Changing a nanobody against a GST N-terminal domain-containing protein

The target is a GST N-terminal domain-containing protein, or one domain of it: MSVSSQTTSFSLYHHRSCPFCAYTRSAMKPIDIEVEERDIVRNPAYRSELINGGGRAQVPCLRIESKGKVRWLYESQDIVRYLQRHAAQSADHNQTA

The starting nanobody, numbered sequentially along its chain, is: QVQLVESGGGLVQAGGSLRLSCAASGFTISIYNMAWYRQAPGKEREWVAAIDSRGRFIKYADSVKGRFTISRDNAKNTVYLQMNSLKPEDTAVYYCYVEGLDFYWGQGTQVTVSA

Folding the sequences together gives this model.
């Protein structure tokens, strides 16, 4: 049984006291994309994942997995723009005649 | 060894200005988001200003917008907080903070604003 029907999955590494994380989470709300939130303070395993995969514990960071490949995208404004573009591209694909 | 050392605090009259500095050592700030927080006696620590690693995205707490300016000089490994039009409610210990170095704070610098 598949736990995901999407070709791309998104995870946001964050913590609650981070002002750029707060910005990112707020800006993501109107974007119609499913993003799993991973609090690095509540779960130290997420902090380890972020360091090992992305190279440092800086938050926010978006983990993007598509077709077995993983990308780690830092910087809150880049994350929001990426998700906006992805949502727009998915909407364009769905509206092809 | 990671260190953050704040300086530039002091006693100043309301309406005055101070410039705080945060010198970092043991790591390079160029890839980290940096922030200033403050803590007044009997209150919880609150964020004041944050600046992204590239210096292009900056956020301020509403209470300091238009009066405080955060900046960074990556070549000097230093973050600054220019504080203008100071008010007695700005009295606090000011702390530098680096996102991504878990639970690490500077020692703080005292700012006291007299009426």
């Amino acid at each position: 049984m598949s736990v995901s029907s999407q070709t791309t999955s998104f995870s946001l590494y964050h913590h609650r006291s981070c002002p750029f994380c707060a910005y990112t989470r707020s800006a993501m709300k109107p974007i119609d994309i499913e993003v799993e939130e991973r609090d690095i303070v509540r779960n130290p395993a997420y902090r380890s994942e972020l360091i090992n995969g992305g190279g440092r514990a800086q938050v926010p960071c978006l983990r993007i997995e598509s077709k077995g490949k993983v990308r780690w995208l830092y910087e809150s404004q880049d994350i929001v723009r990426y998700l906006q573009r992805h949502a727009a591209q998915s909407a364009d694909h769905n509206q092809t005649a | 060894q990671v260190q953050l050392v704040e300086s530039g605090g002091g006693l100043v009259q309301a309406g005055g200005s101070l410039r705080l500095s945060c010198a970092a050592s043991g790591f390079t700030i160029s890839i980290y988001n940096m922030a200033w927080y403050r803590q007044a006696p009997g209150k919880e620590r609150e964020w004041v200003a944050a600046i992204d690693s590239r210096g292009r995205f900056i956020k301020y707490a509403d209470s300091v917008k238009g009066r405080f300016t955060i900046s960074r000089d990556n070549a000097k490994n230093t973050v600054y907080l220019q504080m203008n039009s100071l008010k007695p409610e700005d009295t606090a210990v000011y702390y530098c903070y680096v996102e991504g170095l878990d639970f690490y704070w500077g020692q703080g610098t005292q700012v006291t604003v007299s009426a």

All structures and outcomes here are computed predictions that no measurement has verified.

The first mutant puts phenylalanine in place of the binder's Lys59, in CDR2, and is inferior to the starting design by the score. Lysine packs against the target's Phe20, and the new ring reaches Tyr23 as well. However, the binder's Ile31 and Asn33 lose their backbone hydrogen bonds to the target's Arg56 and Gln58, which may outweigh the extra packing. The starting design remains the baseline, the best design so far and the parent of each new mutant.

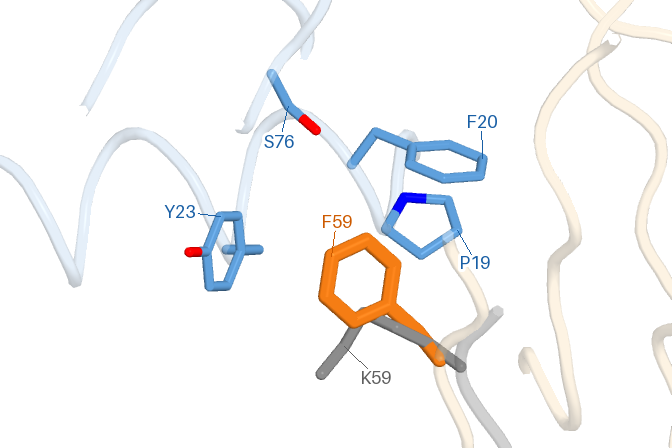
Phenylalanine in place of Lys59 near the target's Phe20 and Tyr23, with the old side chain gray, the new one orange and target residues blue. Dashes in these pictures mark polar contacts in a single prediction; a bond that most other predictions lack is treated as absent in the text.

Threonine in place of both Asn33 in CDR1 and Asp52 in CDR2 is predicted to weaken binding. Both original residues lie against the target's Phe20, with Asn33 also bonding to Gln58 and Asp52 sitting near the like-charged Glu75. The mutant has no reliable pose, so neither change can be singled out.

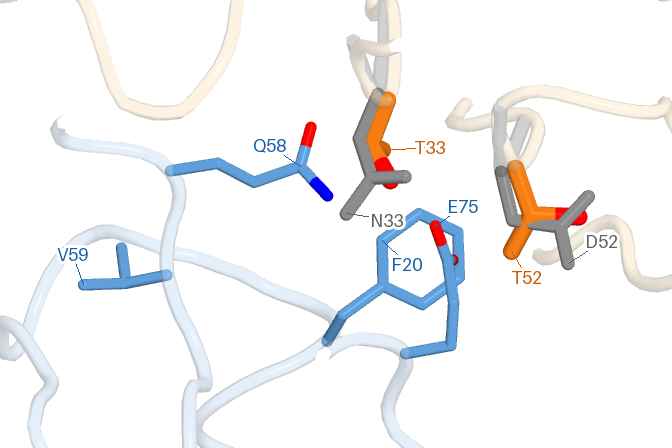
Threonines in place of Asn33 and Asp52, overlaid on the baseline's pose near the target's Phe20, Gln58 and Glu75.

With threonine in place of Ile31, serine in place of Asn33 and leucine in place of Phe57, the binder is far inferior by the score. The original residues touch the target's Arg56, Gln58 and a helical patch formed by Phe20, Tyr23 and Gln77. Shrinking all three may remove too much support, although the mutant's placement is too uncertain to tell.

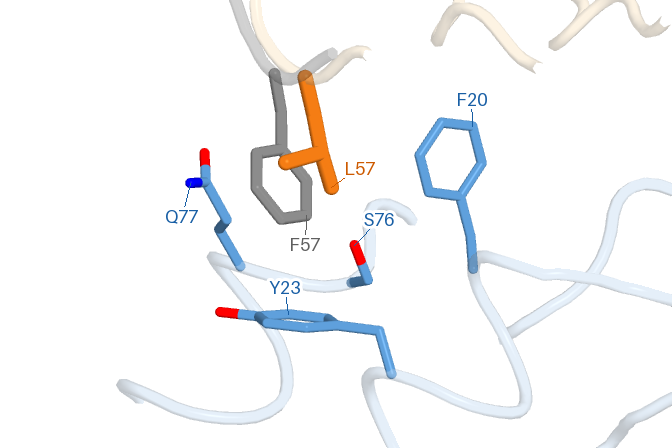
Leucine in place of Phe57, with the target's Phe20, Tyr23 and Gln77.

The next mutant has tyrosine in place of Phe57 and, in CDR3, tryptophan in place of Tyr97 and glutamate in place of Asp102. Predicted binding weakens sharply. In the baseline, Phe57 rests on the helical patch, Tyr97 grazes the target's His15, and Asp102 forms a salt bridge with the target's Arg47. Each replacement keeps similar chemistry but adds size, and no dependable pose shows whether that is the trouble.

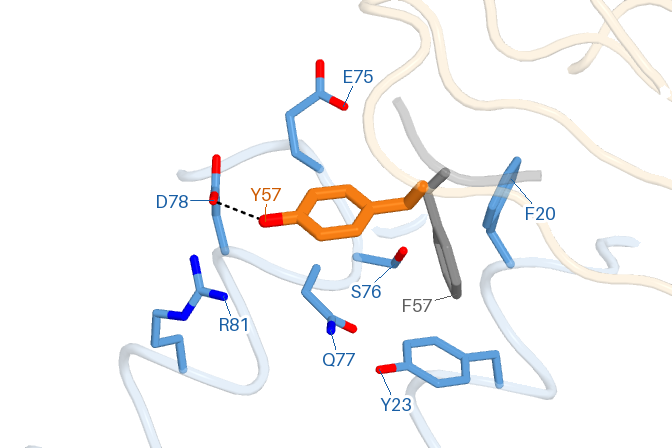
Tyrosine in place of Phe57, with the target's Phe20, Tyr23 and Gln77.

Histidine in place of Tyr32, glutamine in place of Asn33 and leucine in place of Phe57 together prove superior by the score. Gln33 keeps the contact with the target's Phe20 and the backbone bond to Gln58, while its longer side chain packs on Gln58 and hydrogen-bonds to the backbone of the target's Val59. Leu57 covers the same patch as phenylalanine did. His32 only brushes the target's Arg56, where tyrosine packed, and framework Tyr37 loses a bond to the target's Ser17. All three changes enter the baseline.

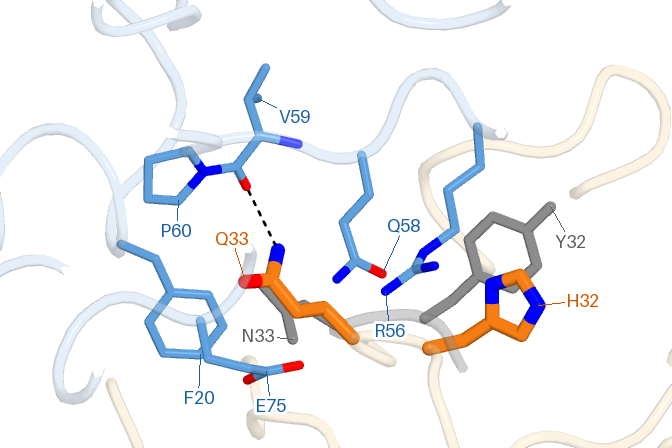
Glutamine in place of Asn33 and histidine in place of Tyr32, near the target's Arg56, Gln58 and Val59.

Putting asparagine back in place of Gln33 is predicted to weaken binding. The contacts with the target's Phe20 and Gln58 survive, and the binder's Ile31 gains a backbone bond to Gln58, but the bond to the target's Val59 disappears. This single change shows that glutamine contributes, probably because its extra methylene carries the amide within reach of that backbone.

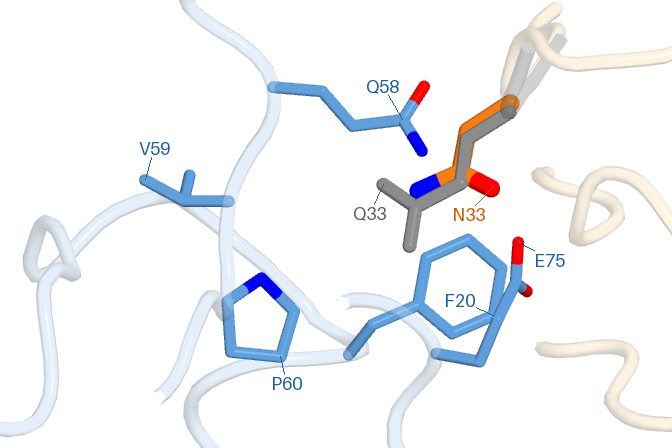
Asparagine in place of Gln33, with the target's Phe20, Gln58 and Val59.

A mutant combining arginine in place of Ala50, phenylalanine in place of Leu57 and isoleucine in place of Gly100 is far inferior by the score. Ala50 and Leu57 pack on the target's Phe20, while Gly100 skims the target loop from Arg56 to Gln58. Crowding is plausible when such small residues give way to large ones, but the complex cannot be modelled with confidence.

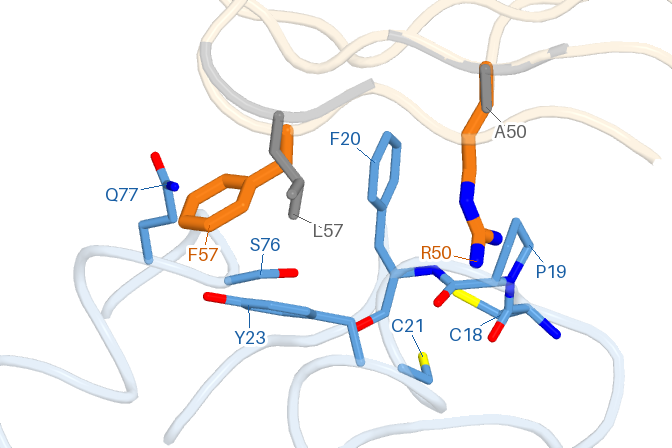
Phenylalanine in place of Leu57 and arginine in place of Ala50, overlaid on the baseline's pose near the target's Pro19, Phe20 and Tyr23.

Serine in place of Ala50, with leucine in place of Lys59, is predicted to strengthen binding. Ser50 still meets the target's Phe20, and Leu59 lies across Pro19, Phe20 and Tyr23, as lysine does in the baseline. Leucine may suit this nonpolar surface because it carries no charge and is less bulky than the phenylalanine tried earlier. The binder's Arg54 is also no longer close to the target's like-charged Arg81. The two changes share the credit, and both are kept.

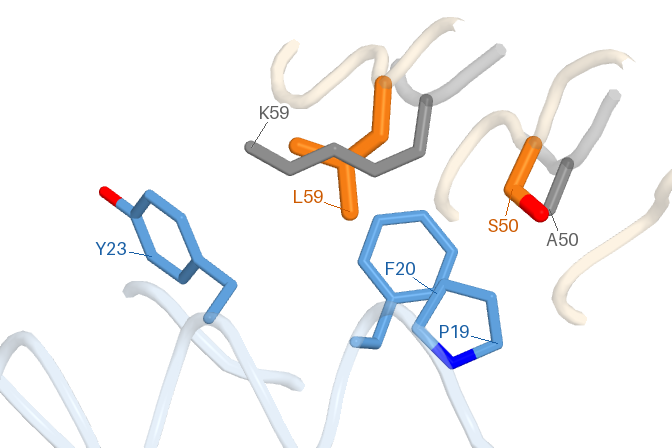
Leucine in place of Lys59 and serine in place of Ala50, with the target's Pro19, Phe20 and Tyr23.

Methionine in place of Ile51, in CDR2, weakens predicted binding greatly. Either residue hardly meets the target's Phe20, so the effect looks indirect. The binder's Ile31 loses its packing and backbone bond with the target's Arg56, although Glu99 gains contact with the target's Val59. Isoleucine may help hold the binding loops in position.

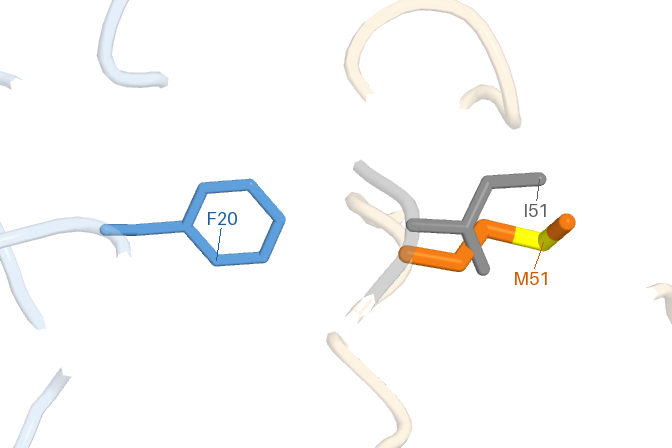
Methionine in place of Ile51, near the target's Phe20.

Lysine in place of the binder's Ser53 is inferior by the score. Serine hydrogen-bonds to the target's Glu75, whereas lysine merely lies against it. Opposite charges do not guarantee a salt bridge, and the short hydroxyl seems better positioned here.

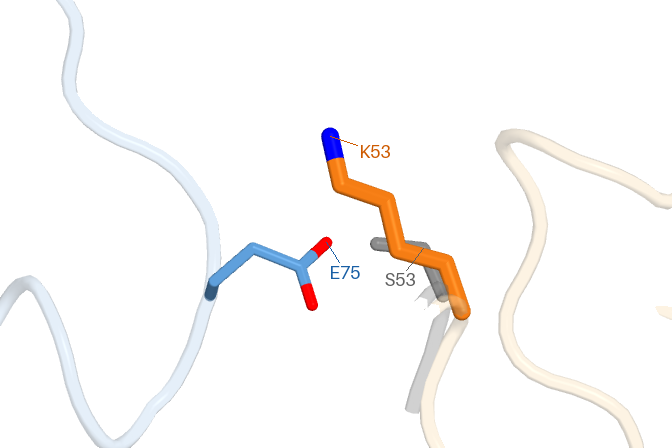
Lysine in place of Ser53, beside the target's Glu75.

With tyrosine in place of Arg54 and proline in place of Gly100, binding is predicted to weaken. Tyr54 trades a salt bridge with the target's Asp78 for a hydrogen bond and packs on Glu75. Pro100 presses against the target's Arg56, which loses its backbone bond with the binder's Ile31. The rigid proline may disturb this edge of the interface, though it is not tested alone.

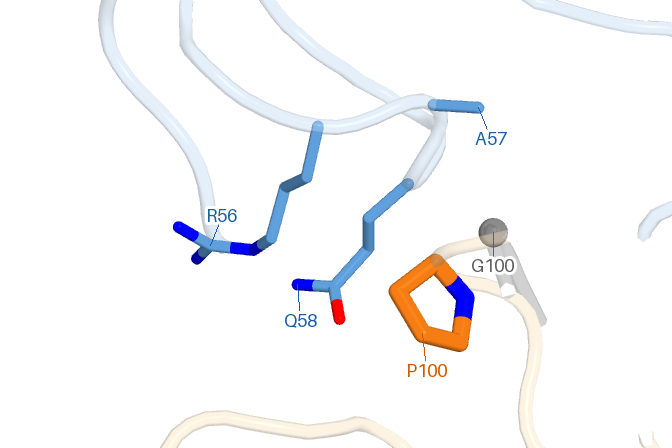
Proline in place of Gly100, with the target's Arg56, Ala57 and Gln58.

Proline in place of the binder's Arg56, paired with phenylalanine in place of Leu57, is inferior by the score. The arginine's light touch on the target's Gln77 vanishes. Phe57 covers the same residues as leucine, but the binder's Leu59 loses contact with the target's Tyr23. Either the larger ring or the constrained backbone could be responsible.

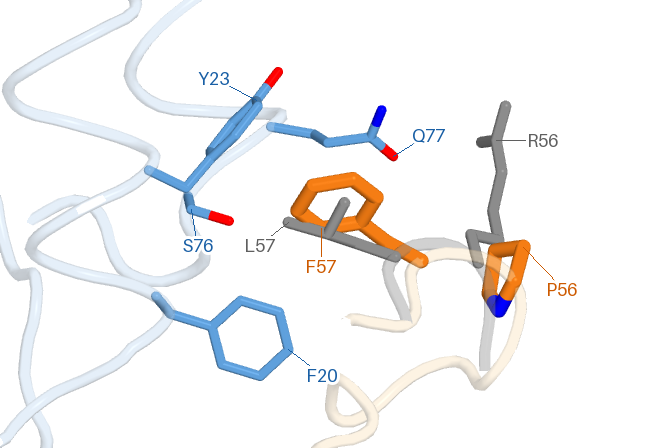
Phenylalanine in place of Leu57 and proline in place of the binder's Arg56, near the target's Phe20, Tyr23 and Gln77.

Glutamine in place of the binder's Arg54 is predicted to strengthen binding, and this mutant becomes the baseline. Arginine forms a salt bridge with the target's Asp78, while glutamine makes no lasting contact with the target. The contacts do not explain the gain, but they show that this particular salt bridge is dispensable.

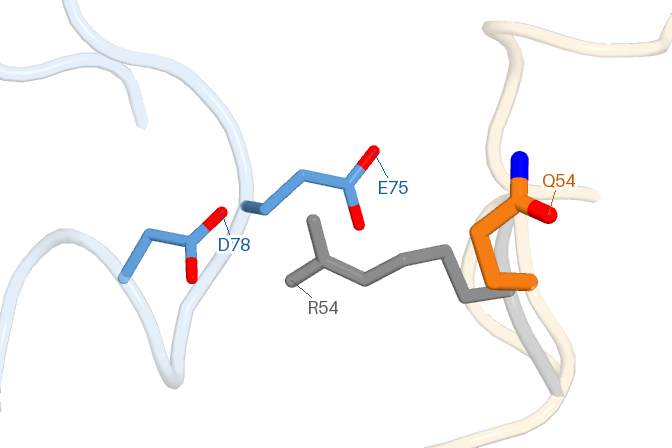
Glutamine in place of Arg54, near the target's Glu75 and Asp78.

Lysine in place of Gly100 leaves the binder inferior by the score. In the current baseline, Gly100 and the target's Ala57 share a hydrogen bond between their backbones. Lysine retains it, but the binder's Phe103 no longer packs on Ala57. Along with the isoleucine and proline mutants, this suggests that a side chain here is hard to accommodate.

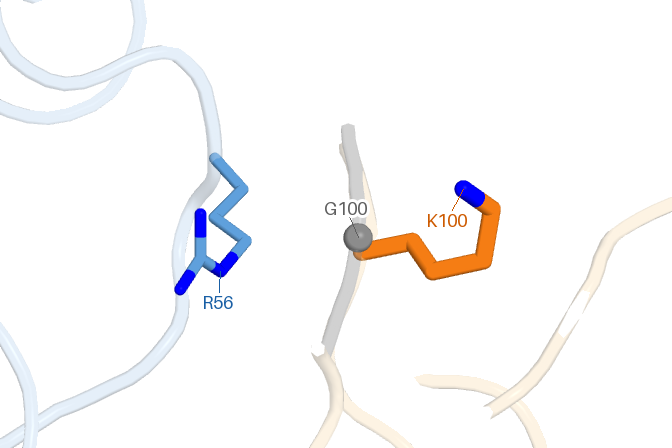
Lysine in place of Gly100, near the target's Arg56.

Asparagine in place of Gln33, now on the newer baseline, again weakens predicted binding. The binder's Asp52 gains packing on the target's Phe20, but the bond from position 33 to the target's Val59 is lost. So are three CDR3 contacts: Glu99 with the backbone of Val59, and Gly100 and Phe103 with the target's Ala57. Glutamine appears to help seat CDR3 against this loop.

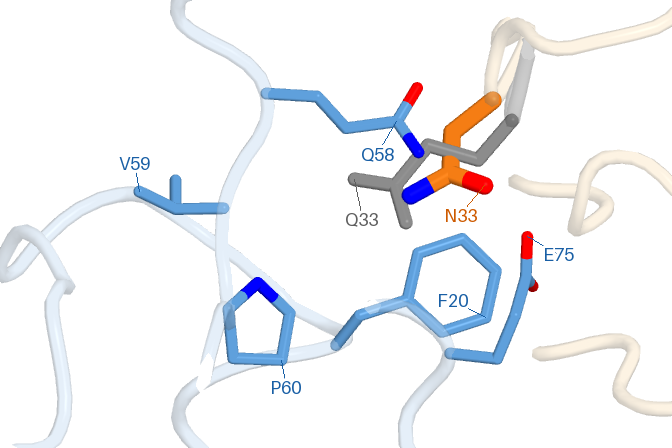
Asparagine in place of Gln33, with the target's Gln58, Val59 and Pro60.

Asparagine in place of His32, phenylalanine in place of Gln33 and serine in place of Glu99 make a mutant far inferior by the score. Asn32, like histidine, makes only glancing contact. Phe33 reaches the target's Glu75 but cannot hydrogen-bond to Val59, and Ser99 loses glutamate's bond to that same backbone and most of its packing on Gln58. Both CDR3 contacts with the target's Ala57 also go, leaving the loop with little support.

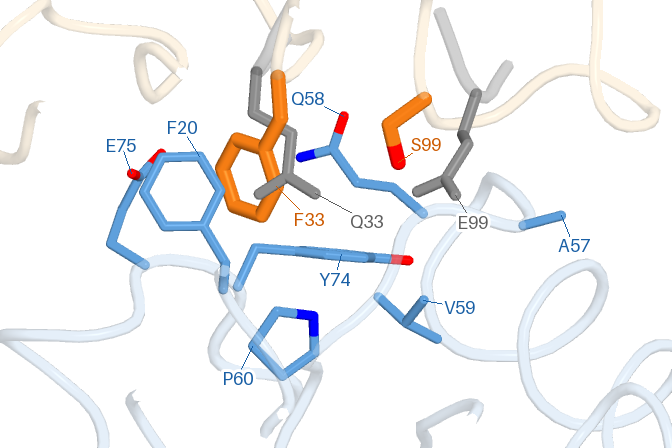
Phenylalanine in place of Gln33 and serine in place of Glu99, with the target's Ala57, Gln58, Val59 and Glu75.

On its own, phenylalanine in place of Gln33 is predicted to weaken binding. The ring packs broadly on the target's Phe20, Gln58, Val59 and Glu75, yet the Val59 bond and the same three CDR3 contacts are lost as with asparagine. Position 33 seems to need both length and a polar tip. The milder loss suggests that the changes at positions 32 or 99 add to the previous mutant's deficit.

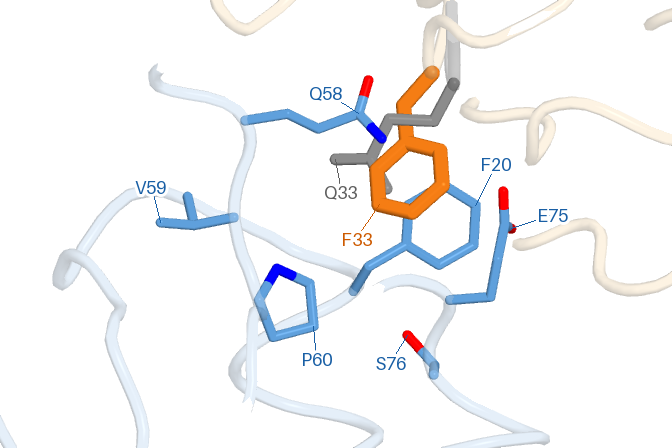
Phenylalanine in place of Gln33, with the target's Phe20, Gln58, Val59 and Glu75.

Aspartate in place of Ile31, serine in place of Asp52 and aspartate in place of Glu99 sharply weaken predicted binding. Despite its opposite charge, Asp31 only grazes the target's Arg56, losing isoleucine's packing and backbone bond. Ser52 removes a like charge near the target's Glu75 and packs on Phe20, and Asp99 keeps glutamate's contacts. Gly100 and Phe103 nevertheless let go of the target's Ala57, so the cost may lie in a looser hold on that loop.

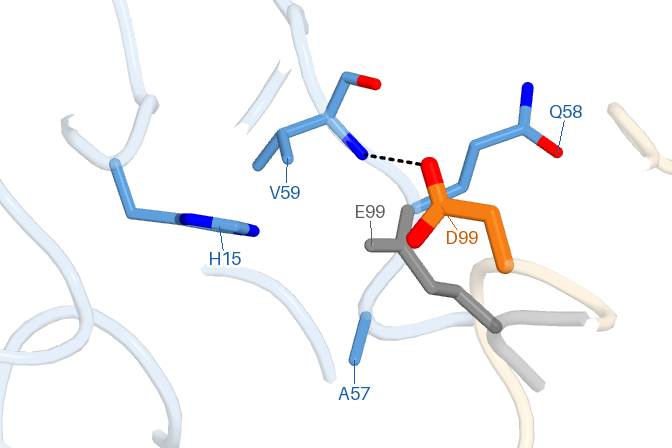
Aspartate in place of Glu99, with the target's Ala57, Gln58 and Val59.

Threonine in place of Ser50, valine in place of Ile51 and serine in place of Asp52 give a binder far inferior by the score. Thr50 and Ser52 pack on the target's Phe20, and Val51 remains as marginal a contact as isoleucine. CDR3, however, loses its bonds to the target's Val59 and Ala57 and its packing on Ala57. Small changes in CDR2 may shift how the whole binder sits, and removing the charge near Glu75 does not compensate.

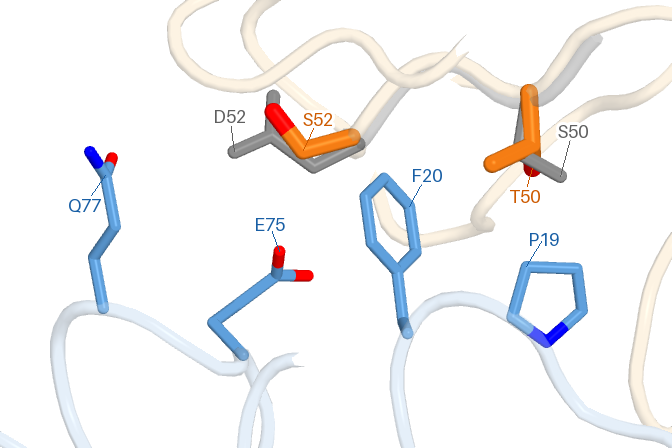
Serine in place of Asp52 and threonine in place of Ser50, near the target's Phe20 and Glu75.

The best design carries His32, Gln33, Ser50, Gln54, Leu57 and Leu59. It is far superior to the start by the score, and its interface is predicted with confidence. Its sequence is: QVQLVESGGGLVQAGGSLRLSCAASGFTISIHQMAWYRQAPGKEREWVASIDSQGRLILYADSVKGRFTISRDNAKNTVYLQMNSLKPEDTAVYYCYVEGLDFYWGQGTQVTVSA

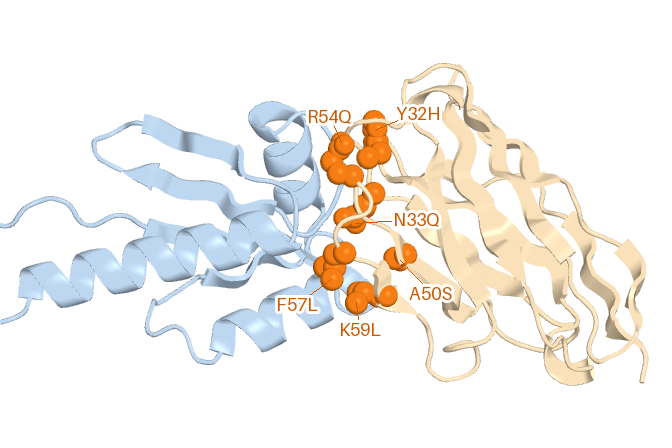
The whole final complex, with the target pale blue, the binder pale orange and the side chains that differ from the start as orange spheres.

The predictions favor a binder that covers the target's Pro19, Phe20 and Tyr23 with moderately sized nonpolar side chains at positions 57 and 59, supported by framework Trp47 and a small residue at 50. They also favor a close fit to the target loop from Arg56 to Val59. There, Gln33 and Glu99 bond to the backbone of Val59, Gly100 and Phe103 hold Ala57, and Ile31 holds Arg56. Around the edge, the binder's Ser53 bonds to Glu75, its Asp102 pairs with Arg47, and its Arg56 pairs with Asp78, while position 54 does well with a neutral glutamine.

The modelled results argue against shortening position 33 or making it aromatic, and against phenylalanine at 59, lysine at 53, a side chain at 100 and replacing Ile51. Asp52 is best left alone on this evidence, although it only changes alongside other residues. Extra packing or a promising charge is not expected to help if it loosens the hold on the target's loop.